The target is the protein with UniProt accession Q56419.

Target sequence: MEGRTLEEVQEEVFKRHGVLVPKKELEDLAKALEEAGLLLTEKVEARLKEEEEKLKRERPMRLAGLSYPEGEREARAFLEAFRASYPGEGEEARVLLMPHLEPSRVPEVYGAALAALEKTPPPERIYLVGVAHRPLKEKAAALPVPFQTPFGPALPDLPALQALDALLPFELFNTPLAFREEHSLELPLFFLKGRFPEARVLPLLVARRSPELGEALKVVLRDFPGLLVLAVDLSHVGPRFGDTPLTRTLAEEARRRDLGFLERLAEGEPEAALAFLGANPTRIDGVEVVASLLPLLRERKGKVLAHRLDLEAPTLSAVGAGTLVL

Starting minibinder: SMEEKIRELAEKLAKLAQELAELVAQGADPEEIEKKMEEFIRVVLELHELDKEKNNPEAEYWLEMTIELVWEFLDAFMEGNVEDAVELLMYIAEAAAFLAEALS

Structure prediction before any mutation:
């Protein structure tokens, strides 16, 4: 650490994101807001209520045309390009860990996931477990509706979702709005639906560690076998995540930390993986998911297929992404 | 105590997020919005610096969510996407309140 003060870090972060935005831009925005006045808050609230009612029936694509193509033909070509970015062979997965980072930033990591899916028999259903990026009312949530994709709707496995809800000490279907823009489900789902068009989905979000979710899922998976997918990113380092600016040394440490975590998971030792992270205080996006799902990860051995620490030079920040089969 | 200071900053952050949302919704003077924004970001950075030395998983979770939401808010604000910016401030206020509760 070069001895940078809080104010020096704050100034650099502010310049990057324009919080100290040129005075004219702030003035123009404030004038537009003044003209919109009180109606803006009412408009936002009305939009959220309308979106919540829609989410009780279906979850529309939010990232089509942004993170992946909207058209089915283009979407299939997109999948082929991502598979080609990973030159290796996959392994059959009973559990797949894959990222939810923007696909274009880590193409070979998503390609490794596709390689694993090529080796995986088509499942009847996919337990897709992402990370909540909005507050949830409970430790975890699900949304039991079709999720739209360029390959058609990913239909919910309602019997399995209802069985899961019945085993939990809280209502599973608790925060529909948290799913509206949740990329940790939408981005992996694009790849999963493209490879397994007939599989039903259990779209799940974890906010906080929920041992009860893992125990309930262990029971549900016996009656409703399927593919378990942990849609998680790894290390989050740098000012974008409230940390010091990334250095080459910190990047090397983050990479080693990500791989150490994944390797311990690959050895069937998820508690050791979590203990390893506890000794290494880098933020890992997947911690809450792994900590919730311990009963499903124990003694399940596998292989790390890919890893990348995605560097954001302008923000002096990085995010790790990996593909692990168990 | 360290936890007590973090809790007070989290409570302050939740209040600042709400006040900033109200200023934006009311079309307040740009100078007033800018000043509130600077105070808001300063509290976020101070809070994160203090929490680095904590081993409270629930508090760390809510701090991480708060930080990510702040960056989403700044992106929406810089893009002029006012409706998304106001919505994000509401989520930030909620996350910061949960952070304060986790430390109480």
């Amino acid at each position: 650490m070069e001895g940078r003060t809080l104010e020096e870090v704050q100034e650099e972060v502010f310049k990057r994101h324009g919080v100290l935005v040129p005075k004219k831009e702030l003035e123009d925005l404030a004038k537009a807001l003044e003209e919109a006045g009180l109606l803006l808050t009412e408009k936002v609230e009305a939009r959220l209520k309308e979106e919540e009612e829609k989410l009780k029936r279906e979850r529309p694509m939010r990232l089509a045309g942004l993170s992946y193509p909207e058209g089915e033909r283009e979407a299939r070509a997109f999948l082929e390009a991502f598979r080609a970015s990973y030159p290796g062979e996959g392994e059959e997965a009973r559990v797949l860990l894959m990222p939810h980072l923007e696909p274009s930033r880590v193409p070979e990591v998503y390609g490794a996931a596709l390689a694993a899916l090529e080796k995986t028999p088509p499942p009847e259903r996919i337990y897709l477990v992402g990370v909540a990026h909005r507050p949830l009312k409970e430790k975890a949530a699900a949304l039991p509706v079709p999720f739209q994709t360029p390959f058609g709707p990913a239909l919910p496995d309602l019997p399995a979702l209802q069985a899961l809800d019945a085993l939990l000490p809280f209502e599973l279907f608790n925060t529909p709005l948290a799913f509206r823009e949740e990329h940790s489900l939408e981005l992996p789902l694009f790849f999963l639906k493209g490879r397994f068009p007939e599989a039903r989905v259990l779209p799940l979000l974890v906010a906080r560690r929920s041992p009860e979710l893992g125990e309930a899922l262990k029971v549900v998976l016996r009656d409703f076998p399927g593919l378990l997918v942990l849609a998680v990113d790894l290390s989050h380092v740098g000012p974008r995540f409230g940390d010091t600016p990334l250095t080459r040394t910190l990047a090397e440490e983050a990479r080693r930390r990500d791989l150490g975590f994944l390797e311990r998971l690959a050895e069937g030792e998820p508690e050791a993986a979590l203990a390893f992270l506890g000794a290494n205080p880098t933020r890992i996006d997947g911690v809450e998911v792994v900590a919730s799902l311990l009963p499903l990860l124990r003694e399940r051995k596998g292989k790390v297929l890919a890893h990348r620490l995605d560097l954001e030079a302008p923000t002096l920040s990085a995010v790790g992404a990996g593909t692990l089969v168990l | 105590s360290m936890e007590e200071k973090i809790r007070e900053l989290a409570e302050k952050l939740a209040k600042l997020a709400q006040e900033l949302a109200e200023l934006v919704a009311q079309g307040a003077d740009p100078e007033e919005i800018e000043k509130k924004m600077e105070e808001f970001i300063r509290v976020v950075l101070e809070l994160h610096e203090l929490d680095k030395e904590k081993n409270n998983p629930e508090a760390e979770y809510w701090l991480e969510m708060t930080i990510e939401l702040v960056w989403e808010f700044l992106d929406a604000f810089m893009e002029g996407n006012v409706e998304d910016a106001v919505e994000l401030l509401m989520y930030i206020a909620e996350a910061a309140a949960f952070l304060a509760e986790a430390l109480s």

All structures and binding changes here are computed predictions, not measurements.

The first variant carries the binder edits p.His48Tyr, p.Asp51Thr and p.Lys54Met, and is predicted to bind far more weakly than the starting design. Binder His48 originally rests against target Gly242, while loop residues Asp51 and Lys54 have no steady partner. The variant cannot be placed reliably on the target, so contacts cannot explain the loss.

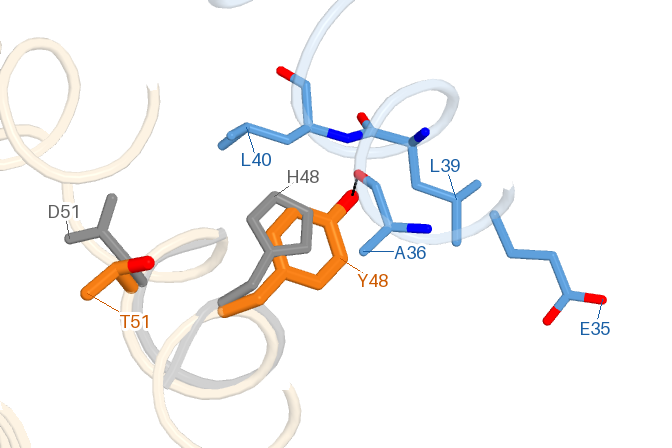
The edits p.His48Tyr and p.Asp51Thr, with the old binder overlaid on the new pose, old side chains gray, new ones orange, and target Glu35, Ala36, Leu39 and Leu40 blue. In every panel, a dashed line is a polar contact in that particular model; a bond that most other predictions lack is treated as absent in the text.

Together, p.Met37Leu and p.Glu64Gln seem to do nothing for predicted binding. The binder shifts, bringing its Leu37 against target Val21 and its Leu45 against target Leu6 and Val9, but Gln64 gives up the salt bridge to target Arg283. Gains and losses may cancel, and the starting design remains the parent sequence.

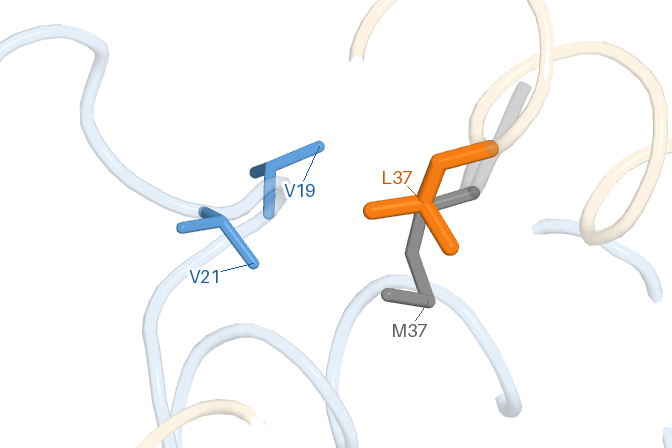
The edit p.Met37Leu beside target Val19 and Val21.

The computed effect of combining p.Ala25Gly, p.Met37Leu, p.His48Tyr, p.Lys52Arg and p.Met78Arg is favorable, and this variant becomes the parent sequence. In a shifted pose, binder Tyr48 keeps the contact with target Gly242, adds Val13, His17 and Val19, and hydrogen-bonds to the Pro239 backbone, as suits a larger ring with a hydroxyl. Binder Leu37 finds target Leu26 and Leu29, where methionine had no steady contact. Binder Arg78 trades a glancing contact with target Val21 for a salt bridge to Glu25, while binder Gly25 and Arg52 engage little or nothing. No single edit can take the credit, and Tyr48 also appears in the much weaker first variant.

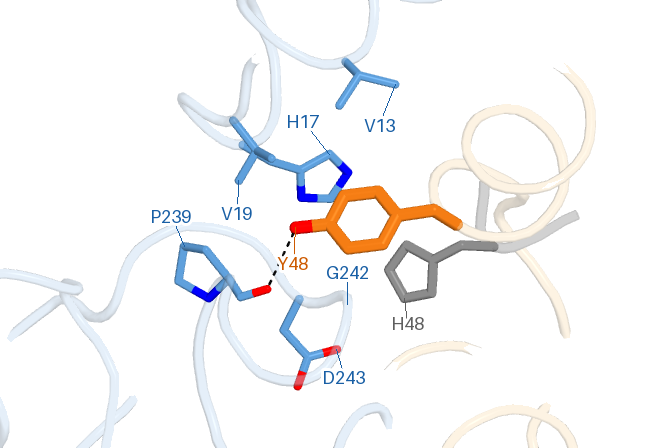
The edit p.His48Tyr among target Val13, His17, Val19, Pro239 and Gly242, with the old binder overlaid on the new pose.

When p.Asn55Asp and p.Glu60Asp enter the parent sequence, predicted binding holds steady. Binder position 55 has no lasting partner either way, and shortening Glu60 removes only a faint contact with target Arg283. Both look peripheral, and neither edit is kept.

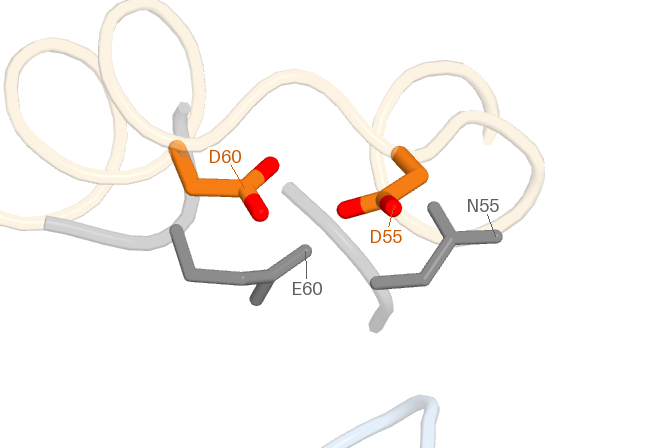
The edits p.Glu60Asp and p.Asn55Asp, with no target residue close enough to draw.

The set p.Gly25Leu, p.Leu37Ile and p.Arg42Met probably impairs binding, as modelled, and is dropped. Each new side chain finds company: Leu25 with target Leu38 and Thr41, Ile37 adding target Ala30, and Met42 adding target Thr5. Elsewhere, though, binder Glu64 loses its salt bridge to target Arg283, and binder Glu46 and Glu49 approach the like-charged target Glu2. Those costs may outweigh the extra packing.

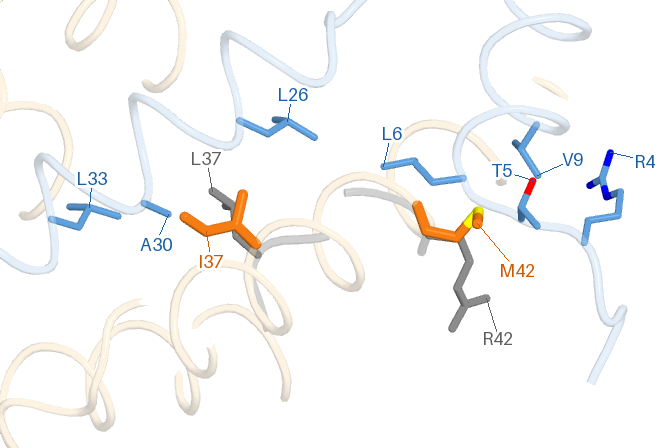
The edits p.Arg42Met and p.Leu37Ile near target Thr5, Leu6, Val9, Leu26 and Ala30.

The model suggests that p.Ala28Ser with p.Glu64Gln leaves affinity higher than before, and both join the parent sequence. Binder residue 28 only grazes target Glu34 in either form. Binder Gln64 loses the salt bridge but stays against target Arg283 and also reaches Phe241. A neutral amide may suit that partly aromatic spot, although the same edit brought no net gain earlier, with a different partner and pose.

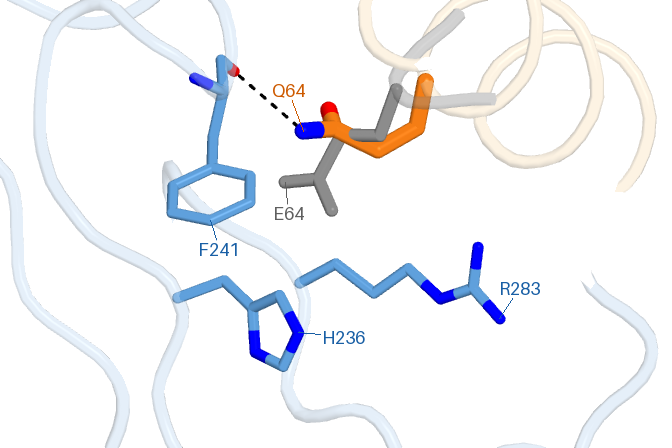
The edit p.Glu64Gln beside target His236, Phe241 and Arg283.

The variant with p.Ile41Lys is a weaker predicted binder than the parent sequence and is set aside. Binder Ile41 sits on target Val21 and Leu26, whereas lysine meets target Phe14 and Leu20 in a shifted pose, and binder Val24 comes away from target Leu33 and Leu40. This edit stands alone, so the loss belongs to it, most likely because a charge is poorly accommodated on that hydrophobic patch.

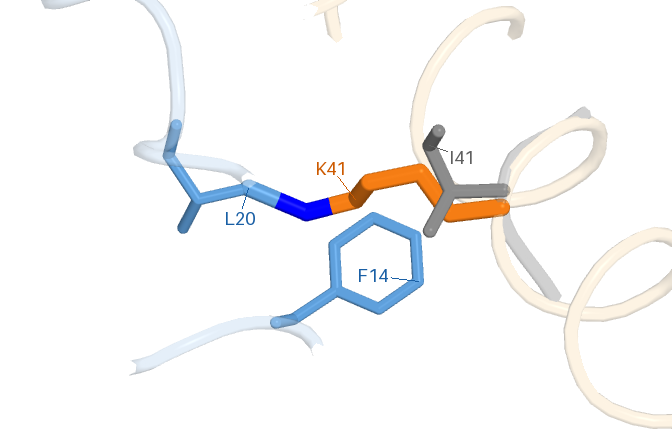
The edit p.Ile41Lys near target Phe14 and Leu20, with the old binder overlaid on the new pose.

Pairing p.Val24Ala with p.Glu34Lys seems to leave computed binding unchanged, so the parent sequence stays. The smaller Ala24 keeps target Leu33, loses Leu40 and makes a backbone hydrogen bond to Leu38. Binder Lys34 turns a like-charge approach to target Glu27 into a salt bridge. That looks attractive, but surface ion pairs often gain little over solvation by water.

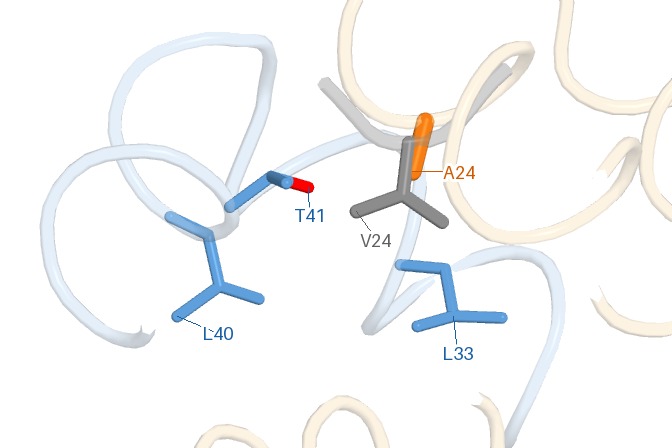
The edit p.Val24Ala beside target Leu33, Leu40 and Thr41.

For p.Gln26Asp, p.Glu34Lys and p.Phe98Arg, the predicted effect on binding is essentially null, and none is retained. Binder residue 26 still just brushes target Leu38, and Lys34 again pairs with target Glu27. Binder Phe98 hardly reaches target Pro135, and its replacement puts a positive charge near target Arg208, perhaps exchanging one repulsion for another.

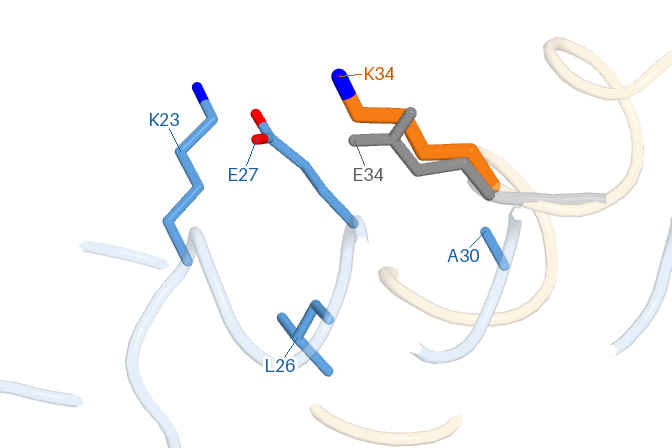
The edit p.Glu34Lys with target Lys23, Leu26, Glu27 and Ala30.

When p.Met65Leu and p.Phe98Arg are introduced, modelled binding stays level, and the parent sequence is unchanged. Binder Met65 lies along target His133, Arg134 and Pro135, and the shorter leucine keeps all but Arg134. Binder Arg98 again sits near target Arg208. Both changes appear tolerated, at least together.

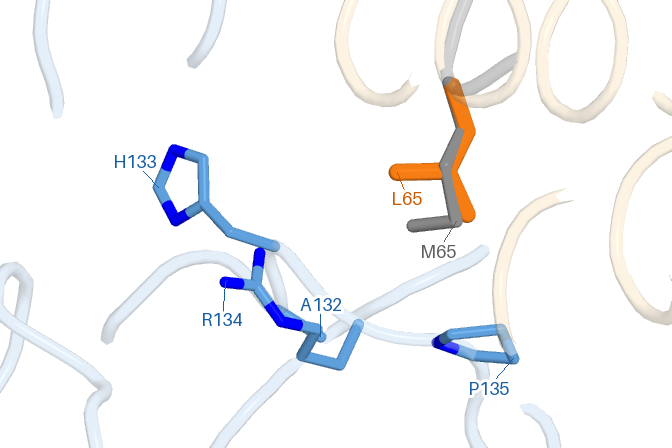
The edit p.Met65Leu against target Ala132, His133, Arg134 and Pro135.

Combining p.Val24Ala and p.Asp84Lys probably improves binding, by the prediction, and both are carried forward. Binder Ala24 again holds target Leu33 and releases Leu40. Binder Asp84 has no steady partner, but the longer lysine forms a salt bridge with target Glu181, despite nearby Arg134 and Arg180. Since Ala24 gave no gain in its earlier pairing, that bridge is the likelier cause, though it is not tested alone.

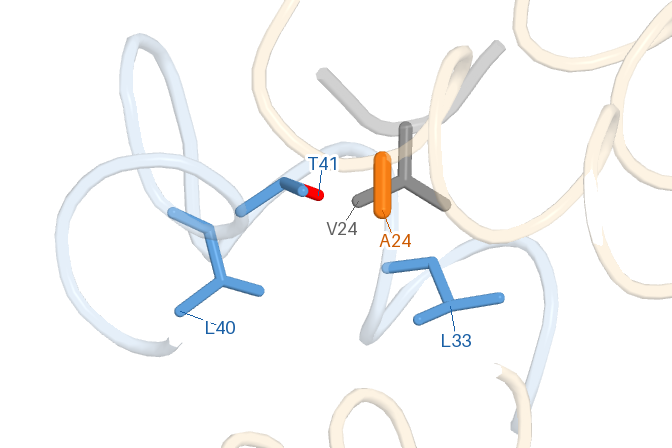
The edit p.Val24Ala near target Leu33, Leu40 and Thr41.

The model suggests that p.Leu74Met with p.Lys84Asp leaves affinity far lower than before, so both are discarded. Binder Leu74 skims target Val21, and methionine adds only faint contacts with target Glu25 and Leu29. Binder Asp84 swaps target Glu181 for Arg47, while binder Ala21 loses its backbone hydrogen bond to target Thr41. Losing the Glu181 pairing plausibly matters, but the contacts do not clearly explain so large a drop.

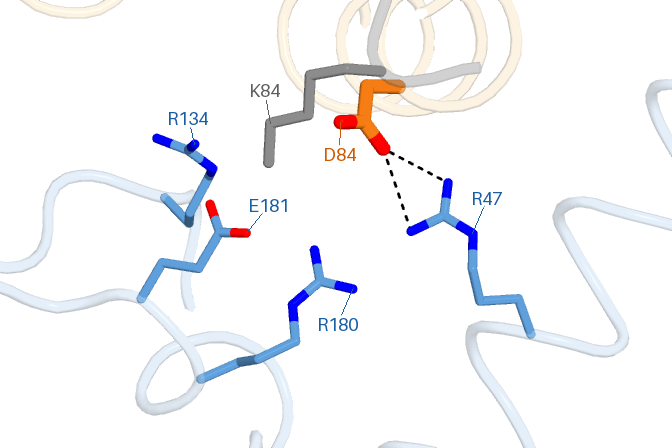
The edit p.Lys84Asp among target Arg47, Arg134, Arg180 and Glu181.

A variant with p.Glu34Lys, p.Asn55Asp and p.Lys84Asp is expected to bind more weakly than the parent sequence and is not kept. This time binder Lys34 scarcely reaches target Glu27 and Ala30, and binder Asp55 remains unengaged. Binder Asp84 again takes target Arg47 in place of Glu181. The other two edits have appeared in neutral variants, which points toward the loss of Lys84.

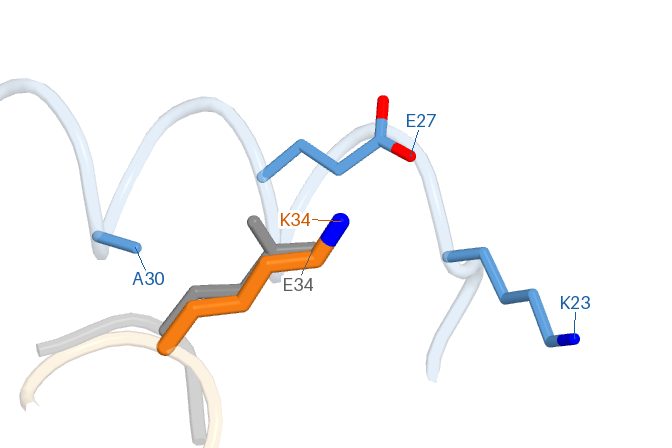
The edit p.Glu34Lys near target Lys23, Glu27 and Ala30.

The pair p.Ile33Leu and p.Glu34Lys probably makes no difference to predicted binding, and the parent sequence stands. Leucine at binder position 33 keeps target Ala30 and Glu34 but loses target Leu33. Binder Lys34 bridges to target Glu27, once more without net benefit, possibly because binder Glu38 loses its bridge to target Lys23.

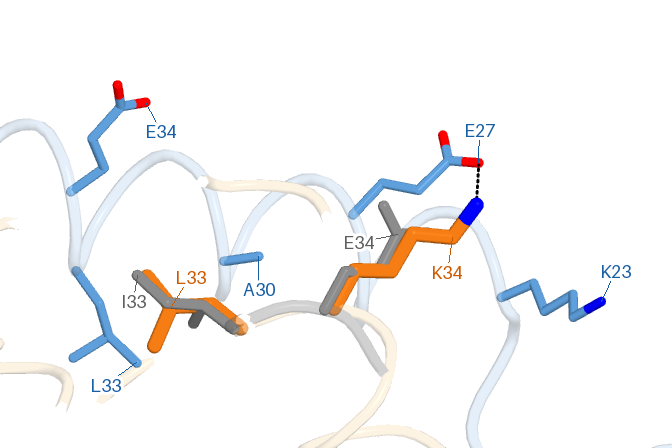
The edits p.Ile33Leu and p.Glu34Lys beside target Lys23, Glu27, Ala30, Leu33 and Glu34.

The best design overall is the eleventh variant, which carries p.Val24Ala, p.Ala25Gly, p.Ala28Ser, p.Met37Leu, p.His48Tyr, p.Lys52Arg, p.Glu64Gln, p.Met78Arg and p.Asp84Lys. It is predicted to bind far better than the starting design, with a confidently modelled interface.

Final sequence: SMEEKIRELAEKLAKLAQELAELAGQGSDPEEIEKKLEEFIRVVLELYELDREKNNPEAEYWLQMTIELVWEFLDAFREGNVEKAVELLMYIAEAAAFLAEALS

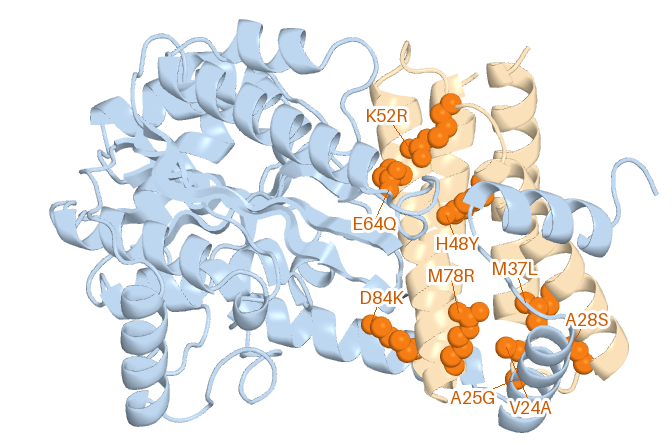
The final complex, with the target pale blue, the binder pale orange and side chains that differ from the start as orange spheres.

The predictions favor a hydrophobic face on the binder's second helix. Its Ile33, Leu37 and Ile41 cover target Val21, Leu26, Leu29, Ala30 and Leu33, while its Tyr48 offers a ring to target Val13, His17 and Val19 and a hydrogen bond to Pro239. On the third and fourth helices, binder Tyr61, Trp62, Met65 and Tyr91 lay bulky side chains against the target loops around Pro135 and Arg208. Of these four, only position 65 is varied, and it tolerates leucine.

Around that packing, the favored design matches charges: binder Arg78 and Lys84 meet target Glu25 and Glu181, and binder Glu72, Asp75, Glu83 and Glu87 meet target Arg134, Arg240, Arg47 and Arg180. A neutral glutamine serves at binder position 64. The predictions argue against lysine at binder position 41 and against returning 84 to aspartate, and they give no reason to expect a gain merely from an added salt bridge at position 34.